# Antibody variants against a glyoxalase-family protein

The target is a glyoxalase/bleomycin resistance protein/dioxygenase from Alphaproteobacteria.

Target sequence (residues unprefixed below): MKLEFHHINFVSEDVDRLHDFYTQVLGLDDIPIQSFPRPNATNSSGYDGKIRFATDGKMQMHLATKDLTVAFKNGEVINPIEKGHIAFKTDDIAAFMVLLDNKGIPYSDYGTAFAKEWHQVFFHDPEGNVIEVHQSVG

Starting antibody Fv (heavy chain H:, light chain L:, each numbered sequentially): VH: EVKLVESGGGLVKPGGSLKLSCTASGIDLSENSMSWVRQIPEKRLEWVASITRSGYAYYPDSVKGRFTISRDNVRNILYLQMSSLRSEDTALYYCARGTFFDYWGQGTLVTVSS VL: DIVMTQAAFSNPVTLGTSASISCRSTKSVLYGKIDKYVYWYLQKPGQSPQLLIYQTSYRFSGVPDRFSSSGSGTDFTLRISRVEAEDVGVYYCAQNLNKLSTFGGGTKLEIK

Co-folded model of the target and the binder:
């Protein structure tokens, strides 16, 4: 299994203002919202907050409105949209979850609850930073 | 409103088998981790099985190899297949959502006795 | 396995006063600095358990603010200010650090 950096998620009170900062000051390019389709969550289990995207062509920024309820709504411990997170992409999410289990690292498996095309898993480093690992599906 | 309704409990002899069902409404089992928790009457609670939204099942050593959790996402039903039952498996069996059990059913009683 | 230990009975309390219920674990219920793996439940007579506190310190939806929790590592406390008659029941702590949930034996709250 191989891991590579994919994105950083920052949480914001004003996503448009933050997006303007990164695009205007740091010169990042906008990524259209339509590039990241979200599932329709009839049971309120997904994330329905505002999110904007930017990139330098290699790594992405995901700028999202804080949502303190998302872990609770999904029956999970780790909230990836409370303080933000850094994300990696893998070609084998199942093997990665086995690795976490073997090392005794607690994790939250959100499946495709946030993104139709990604199986996402979240965990903490020992300092409490939130890390995402996902695999493209579908 | 989330509602979980267990059924399939009853009297069974040691060594026997029983399959419990939990019908869920107000949540989609394909989007939720689900668990079974049992309670020996007026005594402790014991977690006995969970299945993640991705379909991974896990169990404590006390039931591993004898119990199997599964689900039917189309009918929105959670199952617990129990085999090689012992007298110490006598309990009220609850269906619960998630791994921290924020919604519970009413329970279904399993009695293992000769 | 992580064993959660509770006294079987609380000290009896007068209505309107505070009660504390203690829970101890045989191992630290932490991953690094993360302290979000302890839960508290109330089982009222004749009812299923109900979640009171999730992720160590957060009140579940609809739980009155007179319930609070504290603790870290191996020692955890549920506090009930202004105890009411409806608070009678058995209180359980639980942990789920590595998916292998274990419950305390329960503490029965008694009213004088």
């Amino acid at each position: 299994m191989k891991l590579e950096f994919h994105h950083i998620n920052f949480v914001s009170e004003d996503v448009d203002r933050l997006h303007d900062f990164y695009t205007q000051v740091l010169g990042l390019d906008d990524i259209p919202i339509q590039s990241f389709p979200r599932p329709n969550a009839t049971n309120s289990s997904g994330y329905d907050g505002k999110i904007r995207f930017a990139t330098d062509g290699k790594m992405q920024m995901h700028l999202a409105t804080k949502d303190l309820t998302v872990a609770f709504k999904n029956g999970e411990v780790i909230n990836p949209i409370e303080k933000g997170h850094i994300a990696f992409k893998t070609d084998d999410i199942a093997a990665f979850m086995v690795l976490l289990d073997n090392k005794g690292i607690p994790y939250s498996d959100y499946g495709t609850a946030f993104a139709k095309e990604w199986h996402q898993v979240f965990f903490h480093d020992p300092e409490g930073n939130v890390i995402e690992v996902h695999q493209s599906v579908g | 409103e989330v509602k979980l309704v267990e059924s399939g409990g009853g009297l069974v002899k040691p060594g026997g088998s029983l399959k419990l069902s939990c019908t869920a409404s107000g949540i989609d089992l394909s989007e939720n981790s689900m668990s079974w928790v049992r309670q020996i009457p007026e005594k402790r609670l014991e977690w006995v099985a969970s299945i993640t939204r991705s379909g991974y099942a896990y169990y404590p050593d006390s039931v591993k190899g004898r119990f199997t959790i599964s689900r039917d996402n189309v009918r929105n039903i959670l199952y617990l297949q129990m085999s090689s039952l012992r007298s110490e498996d006598t309990a009220l069996y609850y269906c619960a959502r998630g791994t921290f059990f924020d919604y519970w059913g009413q329970g279904t009683l399993v009695t293992v006795s000769s | 396995d992580i064993v959660m230990t509770q006294a079987a009975f609380s000290n009896p309390v007068t209505l309107g006063t505070s009660a504390s219920i203690s829970c101890r674990s045989t191992k630290s219920v932490l991953y690094g600095k993360i302290d979000k793996y302890v839960y508290w439940y109330l089982q009222k007579p004749g009812q299923s358990p109900q979640l009171l506190i999730y992720q160590t310190s957060y009140r579940f939806s609809g739980v009155p603010d007179r319930f609070s929790s504290s603790g870290s590592g191996t020692d955890f406390t549920l506090r009930i200010s202004r105890v009411e008659a409806e608070d009678v029941g058995v209180y359980y702590c639980a942990q789920n650090l590595n998916k292998l949930s274990t419950f305390g034996g329960g503490t029965k709250l008694e009213i004088k």

All structures and binding outcomes here are computed predictions, not measurements.

## 1. H:D28N and H:T52S

Do H:D28N and H:T52S impair binding to the target? No, predicted binding improves, and this mutant becomes the parent. Position 28 in CDR-H1 sheds a negative charge and position 52 in CDR-H2 a methyl group, yet they still only graze Asn43 and Asp109, respectively. H:Arg53 even loses its hydrogen bond to the Tyr110 backbone, so the contacts do not explain the gain.

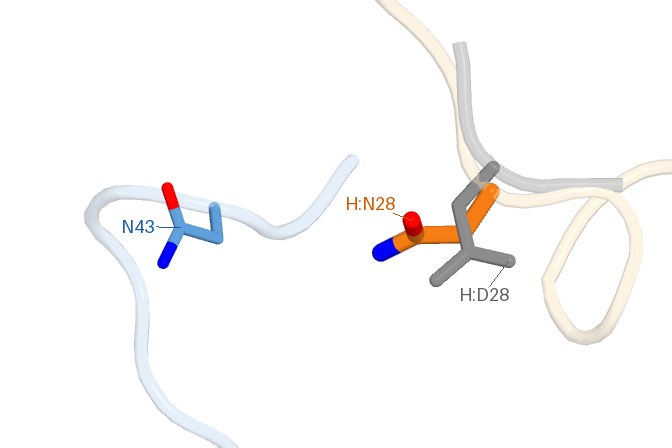
H:D28N near Asn43, with the old side chain gray, the new one orange and target residues blue. Only one of the repeated predictions is pictured each time, with dashes for its possible hydrogen bonds; only those that persist from model to model count as bonds in the text.

## 2. H:R53S and H:R97Y

Is H:R53S with H:R97Y an upgrade? No, it is a predicted downgrade, and the parent stays. In CDR-H2, H:Arg53 forms a salt bridge with Glu76, hydrogen-bonds to Asn74 and lies against Tyr110 and Gly111. Serine manages only hydrogen bonds to the Asp109 and Gly111 backbones.

In CDR-H3, H:Arg97 bonds to the backbones of Phe72 and Lys73, whereas tyrosine keeps only the latter bond and rests on residues 73–75. Arginine's reach and multiple hydrogen-bond donors probably matter at one or both sites.

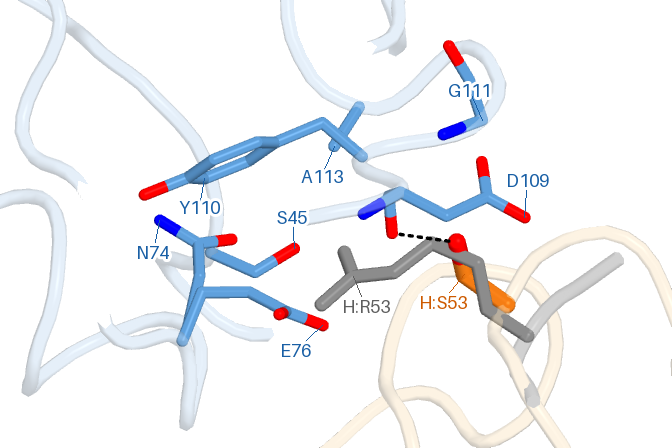
H:R53S among Asn74, Glu76, Asp109, Tyr110 and Gly111.

## 3. L:G32A

Does L:G32A improve complementarity at the interface? Yes, modelled binding improves, and the change is kept. This CDR-L1 glycine hardly reaches Pro126, but alanine packs against it and makes a backbone-to-backbone hydrogen bond with Gly128. Neighbouring L:Lys33 also settles against Glu127. The added methyl probably fills a small gap and steadies the loop.

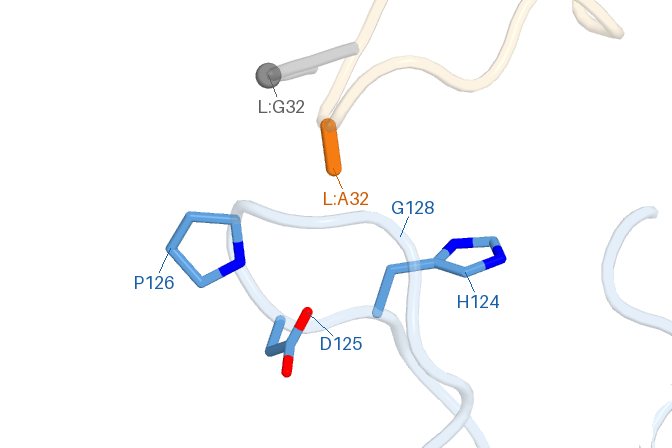
L:G32A beside Pro126 and Gly128.

## 4. H:E31D

Does H:E31D impair binding? No, predicted binding is left about the same, and the parent is retained. Glutamate and aspartate both just brush Asn43 and Ser45 from CDR-H1. Shortening a loosely engaged side chain while keeping its charge seems to matter little.

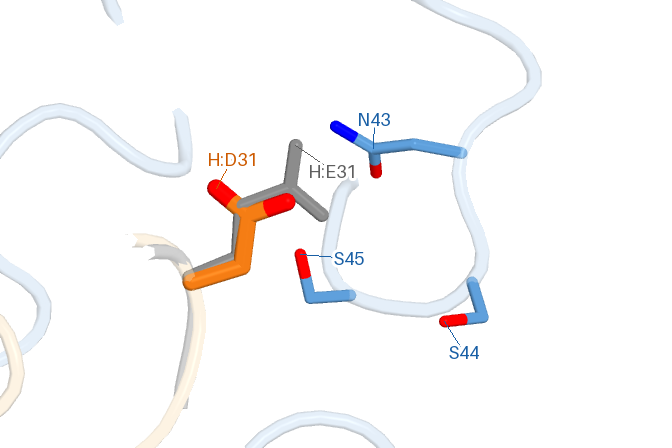
H:E31D near Asn43, Ser44 and Ser45.

## 5. L:Y54V

Is L:Y54V an upgrade? No, the prediction is more of a sidegrade, so tyrosine stays. Both residues pack against Phe72 from this framework position, while L:Gln55 gains contact with that ring and L:Phe60 loses it. A smaller nonpolar side chain apparently suffices here.

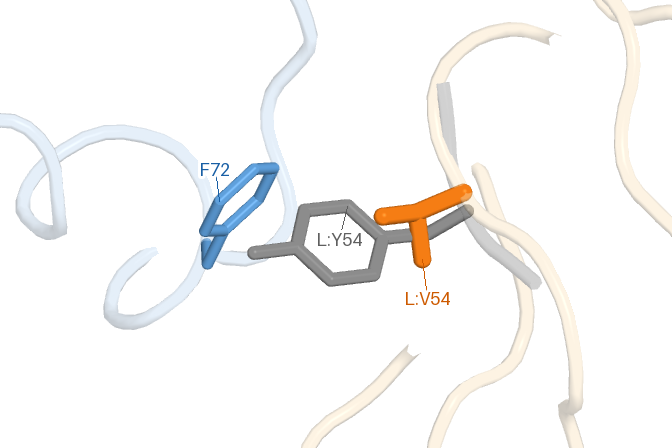
L:Y54V next to Phe72.

## 6. H:G98A, H:T99V and H:F100Y

Do H:G98A, H:T99V and H:F100Y improve the fit of CDR-H3? Yes, predicted binding improves, and all three carry forward. Alanine rests on Gly75, where glycine had no stable contact. Valine gives up threonine's hydrogen bond to the Gly75 backbone and only skims the surface.

Tyrosine loses phenylalanine's contact with Phe72 but stays against Gly75 and Glu76, adding a hydrogen bond to the Glu76 backbone. H:Ser33 also bonds to Glu76, while L:Gln55 lets go of it. Closer packing over the exposed glycine may help, though no single change can be credited.

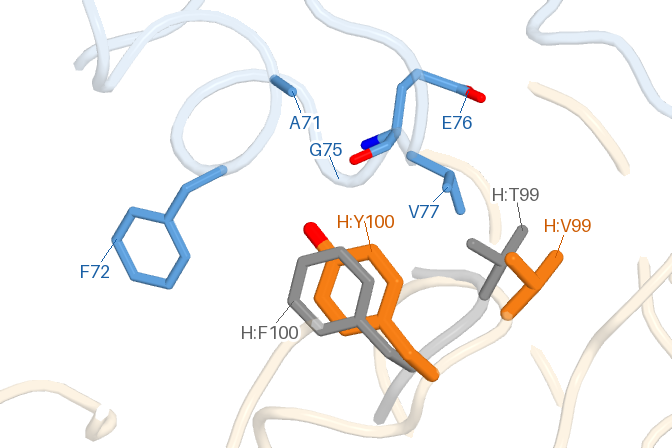
H:F100Y and H:T99V by Phe72, Gly75, Glu76 and Val77.

## 7. H:S33R, H:S52R and L:Y54H

Do H:S33R, H:S52R and L:Y54H impair binding? Yes, predicted binding falls sharply, and the parent stands. H:Arg33 replaces serine's hydrogen bond to Glu76 with a salt bridge, and H:Arg52 reaches Tyr107 and Asp109, where serine had little contact. Light-chain position 54 only grazes Phe72 before and after.

However, three CDR-H2 contacts disappear: H:Ser54 with His119, H:Tyr56 with Met97 and H:Tyr58 with Tyr107. The bulky arginines may displace the loop, costing more than their new interactions repay.

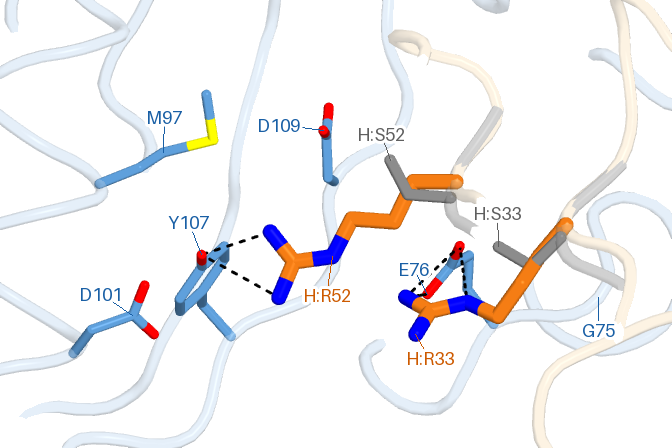
H:S52R and H:S33R near Glu76, Tyr107 and Asp109.

## 8. H:Y100H and H:Y103R

Is H:Y100H with H:Y103R an upgrade? Yes, it is a predicted upgrade and becomes the parent. Histidine preserves tyrosine's bond to the Glu76 backbone and its packing on Gly75, while trading packing on Glu76 for Phe72 and Val77. L:Leu51 also meets Phe72, although H:Glu31 and H:Ser33 lose hydrogen bonds.

At the end of CDR-H3, H:Tyr103 only skims Phe72, and arginine makes no lasting contact. The compact histidine ring plausibly fits better, but the two changes are not tested separately.

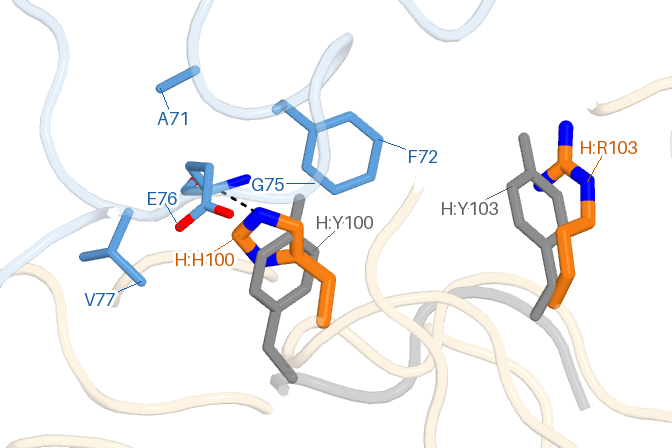
H:Y100H and H:Y103R with Phe72, Gly75, Glu76 and Val77.

## 9. H:Y58W and L:L97F

Do H:Y58W and L:L97F improve complementarity? No, modelled binding worsens, and both are dropped. In CDR-H2, tryptophan forfeits tyrosine's hydrogen bond to Tyr107 without finding another partner. In CDR-L3, phenylalanine packs against Pro106, which leucine hardly reaches, but adjacent L:Asn98 swaps its hydrogen bond to the Gly104 backbone for simple packing. The added surface contact seems poor compensation for two hydrogen bonds.

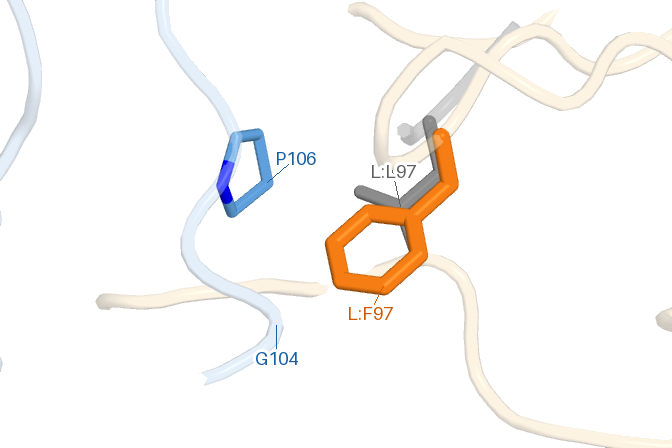
L:L97F beside Gly104 and Pro106.

## 10. H:Y58H, L:L97V and L:K99Q

Do H:Y58H, L:L97V and L:K99Q impair binding? No, predicted binding is essentially intact, though the parent is not replaced. Position 58 switches its hydrogen bond from Tyr107 to Asp101, and valine loses leucine's faint contact with Pro106.

In CDR-L3, L:Lys99 forms a salt bridge with Asp101 and lies along Tyr107, whereas glutamine packs on Pro106 and bonds to the Tyr107 backbone. H:Ser52 engages Asp109 as L:Asn98 releases Gly104 and Pro106. Asp101 and Tyr107 each keep a polar partner, which may explain the balance.

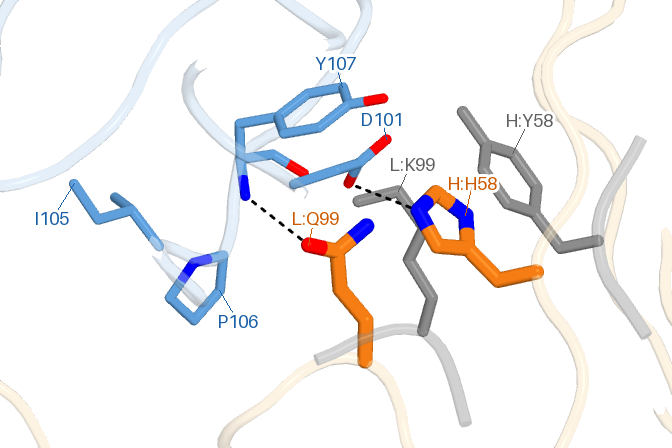
L:K99Q and H:Y58H around Asp101, Pro106 and Tyr107.

## 11. L:Y31P

Is L:Y31P an upgrade? No, it is a large predicted downgrade and is discarded. Tyrosine packs on Pro106, while proline meets Gly104 instead. L:Ala32 moves onto Pro106, abandoning Pro126 and Gly128, and L:Lys33 stops packing against Glu127. Losing the aromatic ring and constraining the backbone probably shifts CDR-L1 out of place.

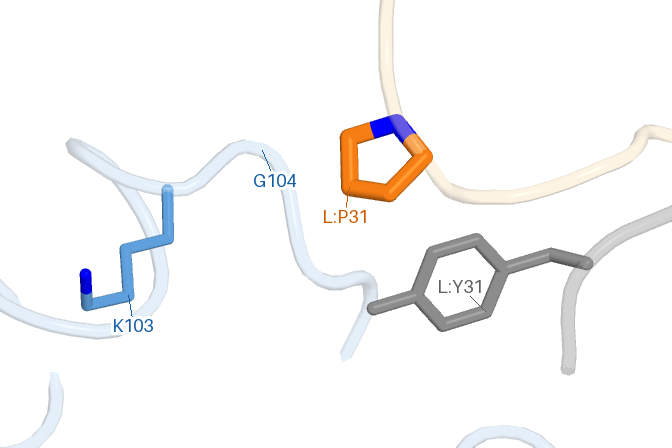
L:Y31P near Lys103 and Gly104, with the old binder laid onto the new pose.

## 12. H:S54T

Does H:S54T improve complementarity? No, computed binding is about unchanged, so serine remains. From CDR-H2, serine hydrogen-bonds to Asp109 and His119. Threonine keeps the Asp109 bond and packs against both residues, apparently offsetting the lost bond to His119.

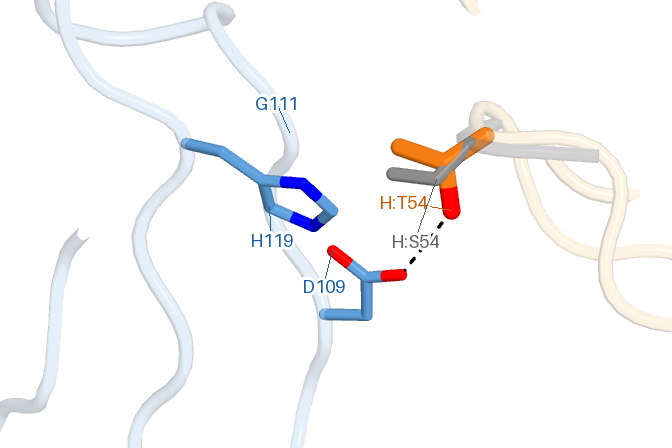
H:S54T beside Asp109 and His119.

## 13. L:K99V

Does L:K99V impair binding? Yes, predicted binding is severely impaired, and lysine stays. The salt bridge with Asp101 and the packing on Tyr107 both vanish, leaving the short, nonpolar valine without a steady partner. Since glutamine is tolerated alongside other changes in mutant 10, reach and polarity may matter more than charge alone.

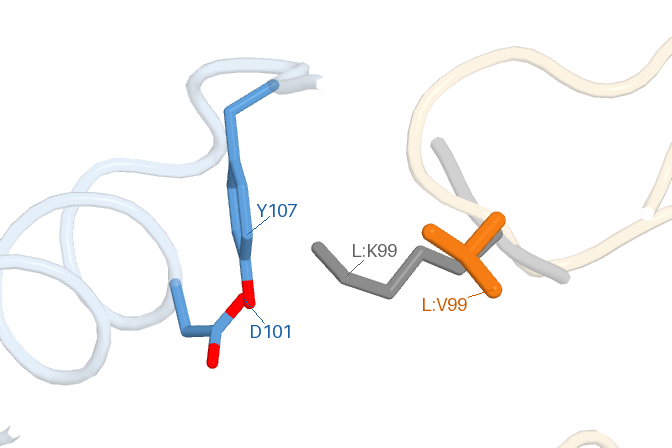
L:K99V near Asp101 and Tyr107.

## 14. H:A98S and H:V99T

Is H:A98S with H:V99T an upgrade? No, it is a predicted downgrade, and the parent holds. Serine rests on Gly75 just as alanine does, while threonine grazes Gly75 and loses valine's light contact with Val77. L:Asn98 also loses its bond to Gly104. Neither new hydroxyl hydrogen-bonds to the target, so they may shed water without compensation.

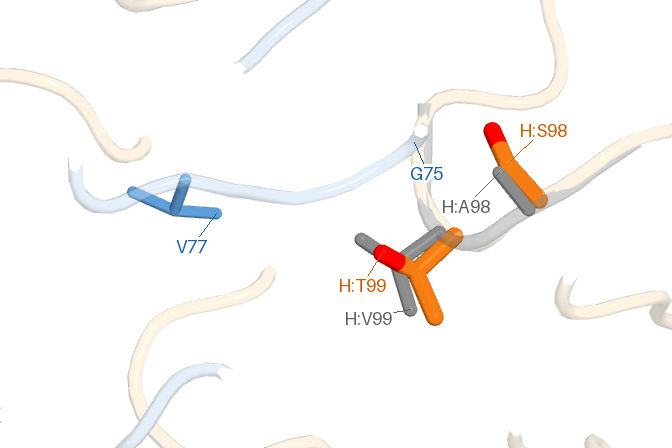
H:A98S and H:V99T by Gly75 and Val77.

## 15. H:R97E and H:H100V

Do H:R97E and H:H100V improve complementarity? No, modelled binding becomes far worse, and neither is kept. Glutamate cannot donate arginine's hydrogen bonds to the Phe72 and Lys73 backbones, and it merely brushes Ser44. Valine loses histidine's bond to Glu76 and its firm packing on Phe72, Gly75 and Val77. Together they likely remove most of CDR-H3's grip.

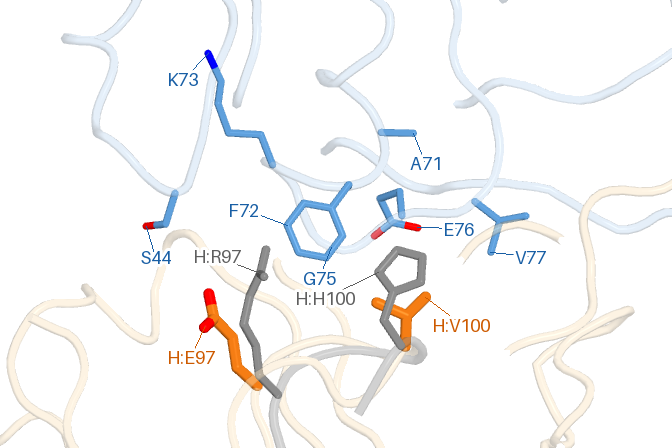
H:H100V and H:R97E near Phe72, Lys73, Gly75, Glu76 and Val77.

## 16. H:R53E and L:Y31Q

Do H:R53E and L:Y31Q impair binding? Yes, predicted binding drops steeply, and the parent stays. In the parent, H:Arg53 bonds to the Asn74 backbone and packs on Tyr110 and Gly111, while L:Tyr31 covers Pro106. The mutant has no reliable modelled pose, so its contacts cannot be read. Repulsion from Glu76 and Asp109 and loss of the aromatic ring are both plausible causes.

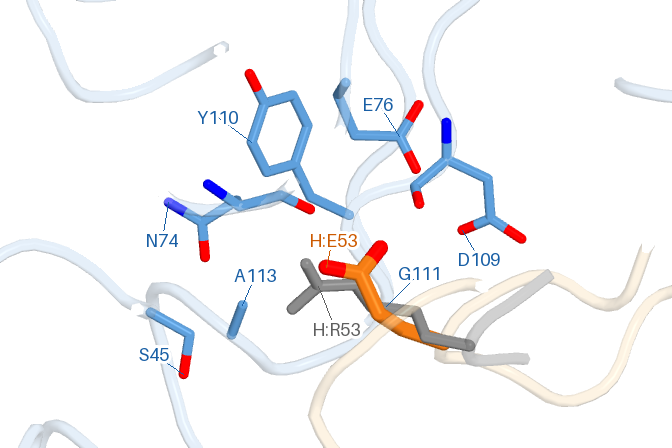
H:R53E with Asn74, Glu76, Asp109, Tyr110 and Gly111.

## What this target wants

Mutant 8 is the best design overall, with a confidently modelled interface and far better predicted binding than the start. It carries H:D28N, H:T52S, H:G98A, H:T99V, H:F100H, H:Y103R and L:G32A.

Final sequence: VH: EVKLVESGGGLVKPGGSLKLSCTASGINLSENSMSWVRQIPEKRLEWVASISRSGYAYYPDSVKGRFTISRDNVRNILYLQMSSLRSEDTALYYCARAVHFDRWGQGTLVTVSS VL: DIVMTQAAFSNPVTLGTSASISCRSTKSVLYAKIDKYVYWYLQKPGQSPQLLIYQTSYRFSGVPDRFSSSGSGTDFTLRISRVEAEDVGVYYCAQNLNKLSTFGGGTKLEIK

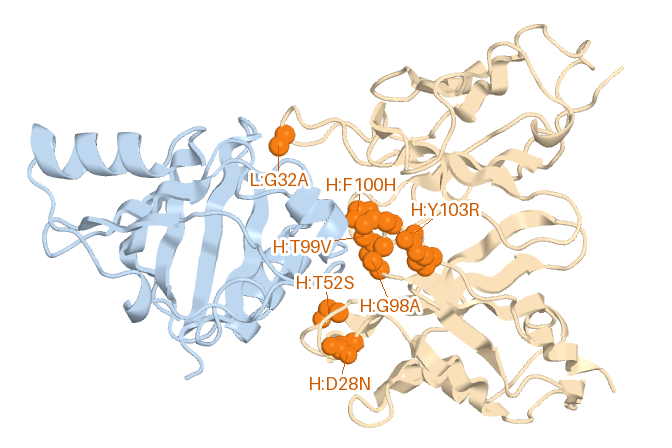
The final complex, with the target pale blue, the binder pale orange and side chains that differ from the start as orange spheres.

Around target residues 72–77, the predictions favor hydrogen-bond donors facing the backbone: H:Arg53, H:Arg97 and the compact ring of H:His100. Small nonpolar H:Ala98 and H:Val99 suit the surface near Gly75. Much of this evidence comes from combined changes, so individual contributions are uncertain.

Elsewhere, they favor aromatic L:Tyr31 on Pro106, L:Ala32 against Pro126, and a long polar side chain at L:99 facing Asp101 and Tyr107. A small hydroxyl-bearing residue at H:54 suits Asp109 and His119. H:31 tolerates aspartate, and L:54 tolerates valine.

The predictions argue most clearly against proline at L:31 and valine at L:99. They also caution against acids at H:53 or H:97, paired arginines at H:33 and H:52, and added bulk or hydroxyls that come at the expense of existing hydrogen bonds.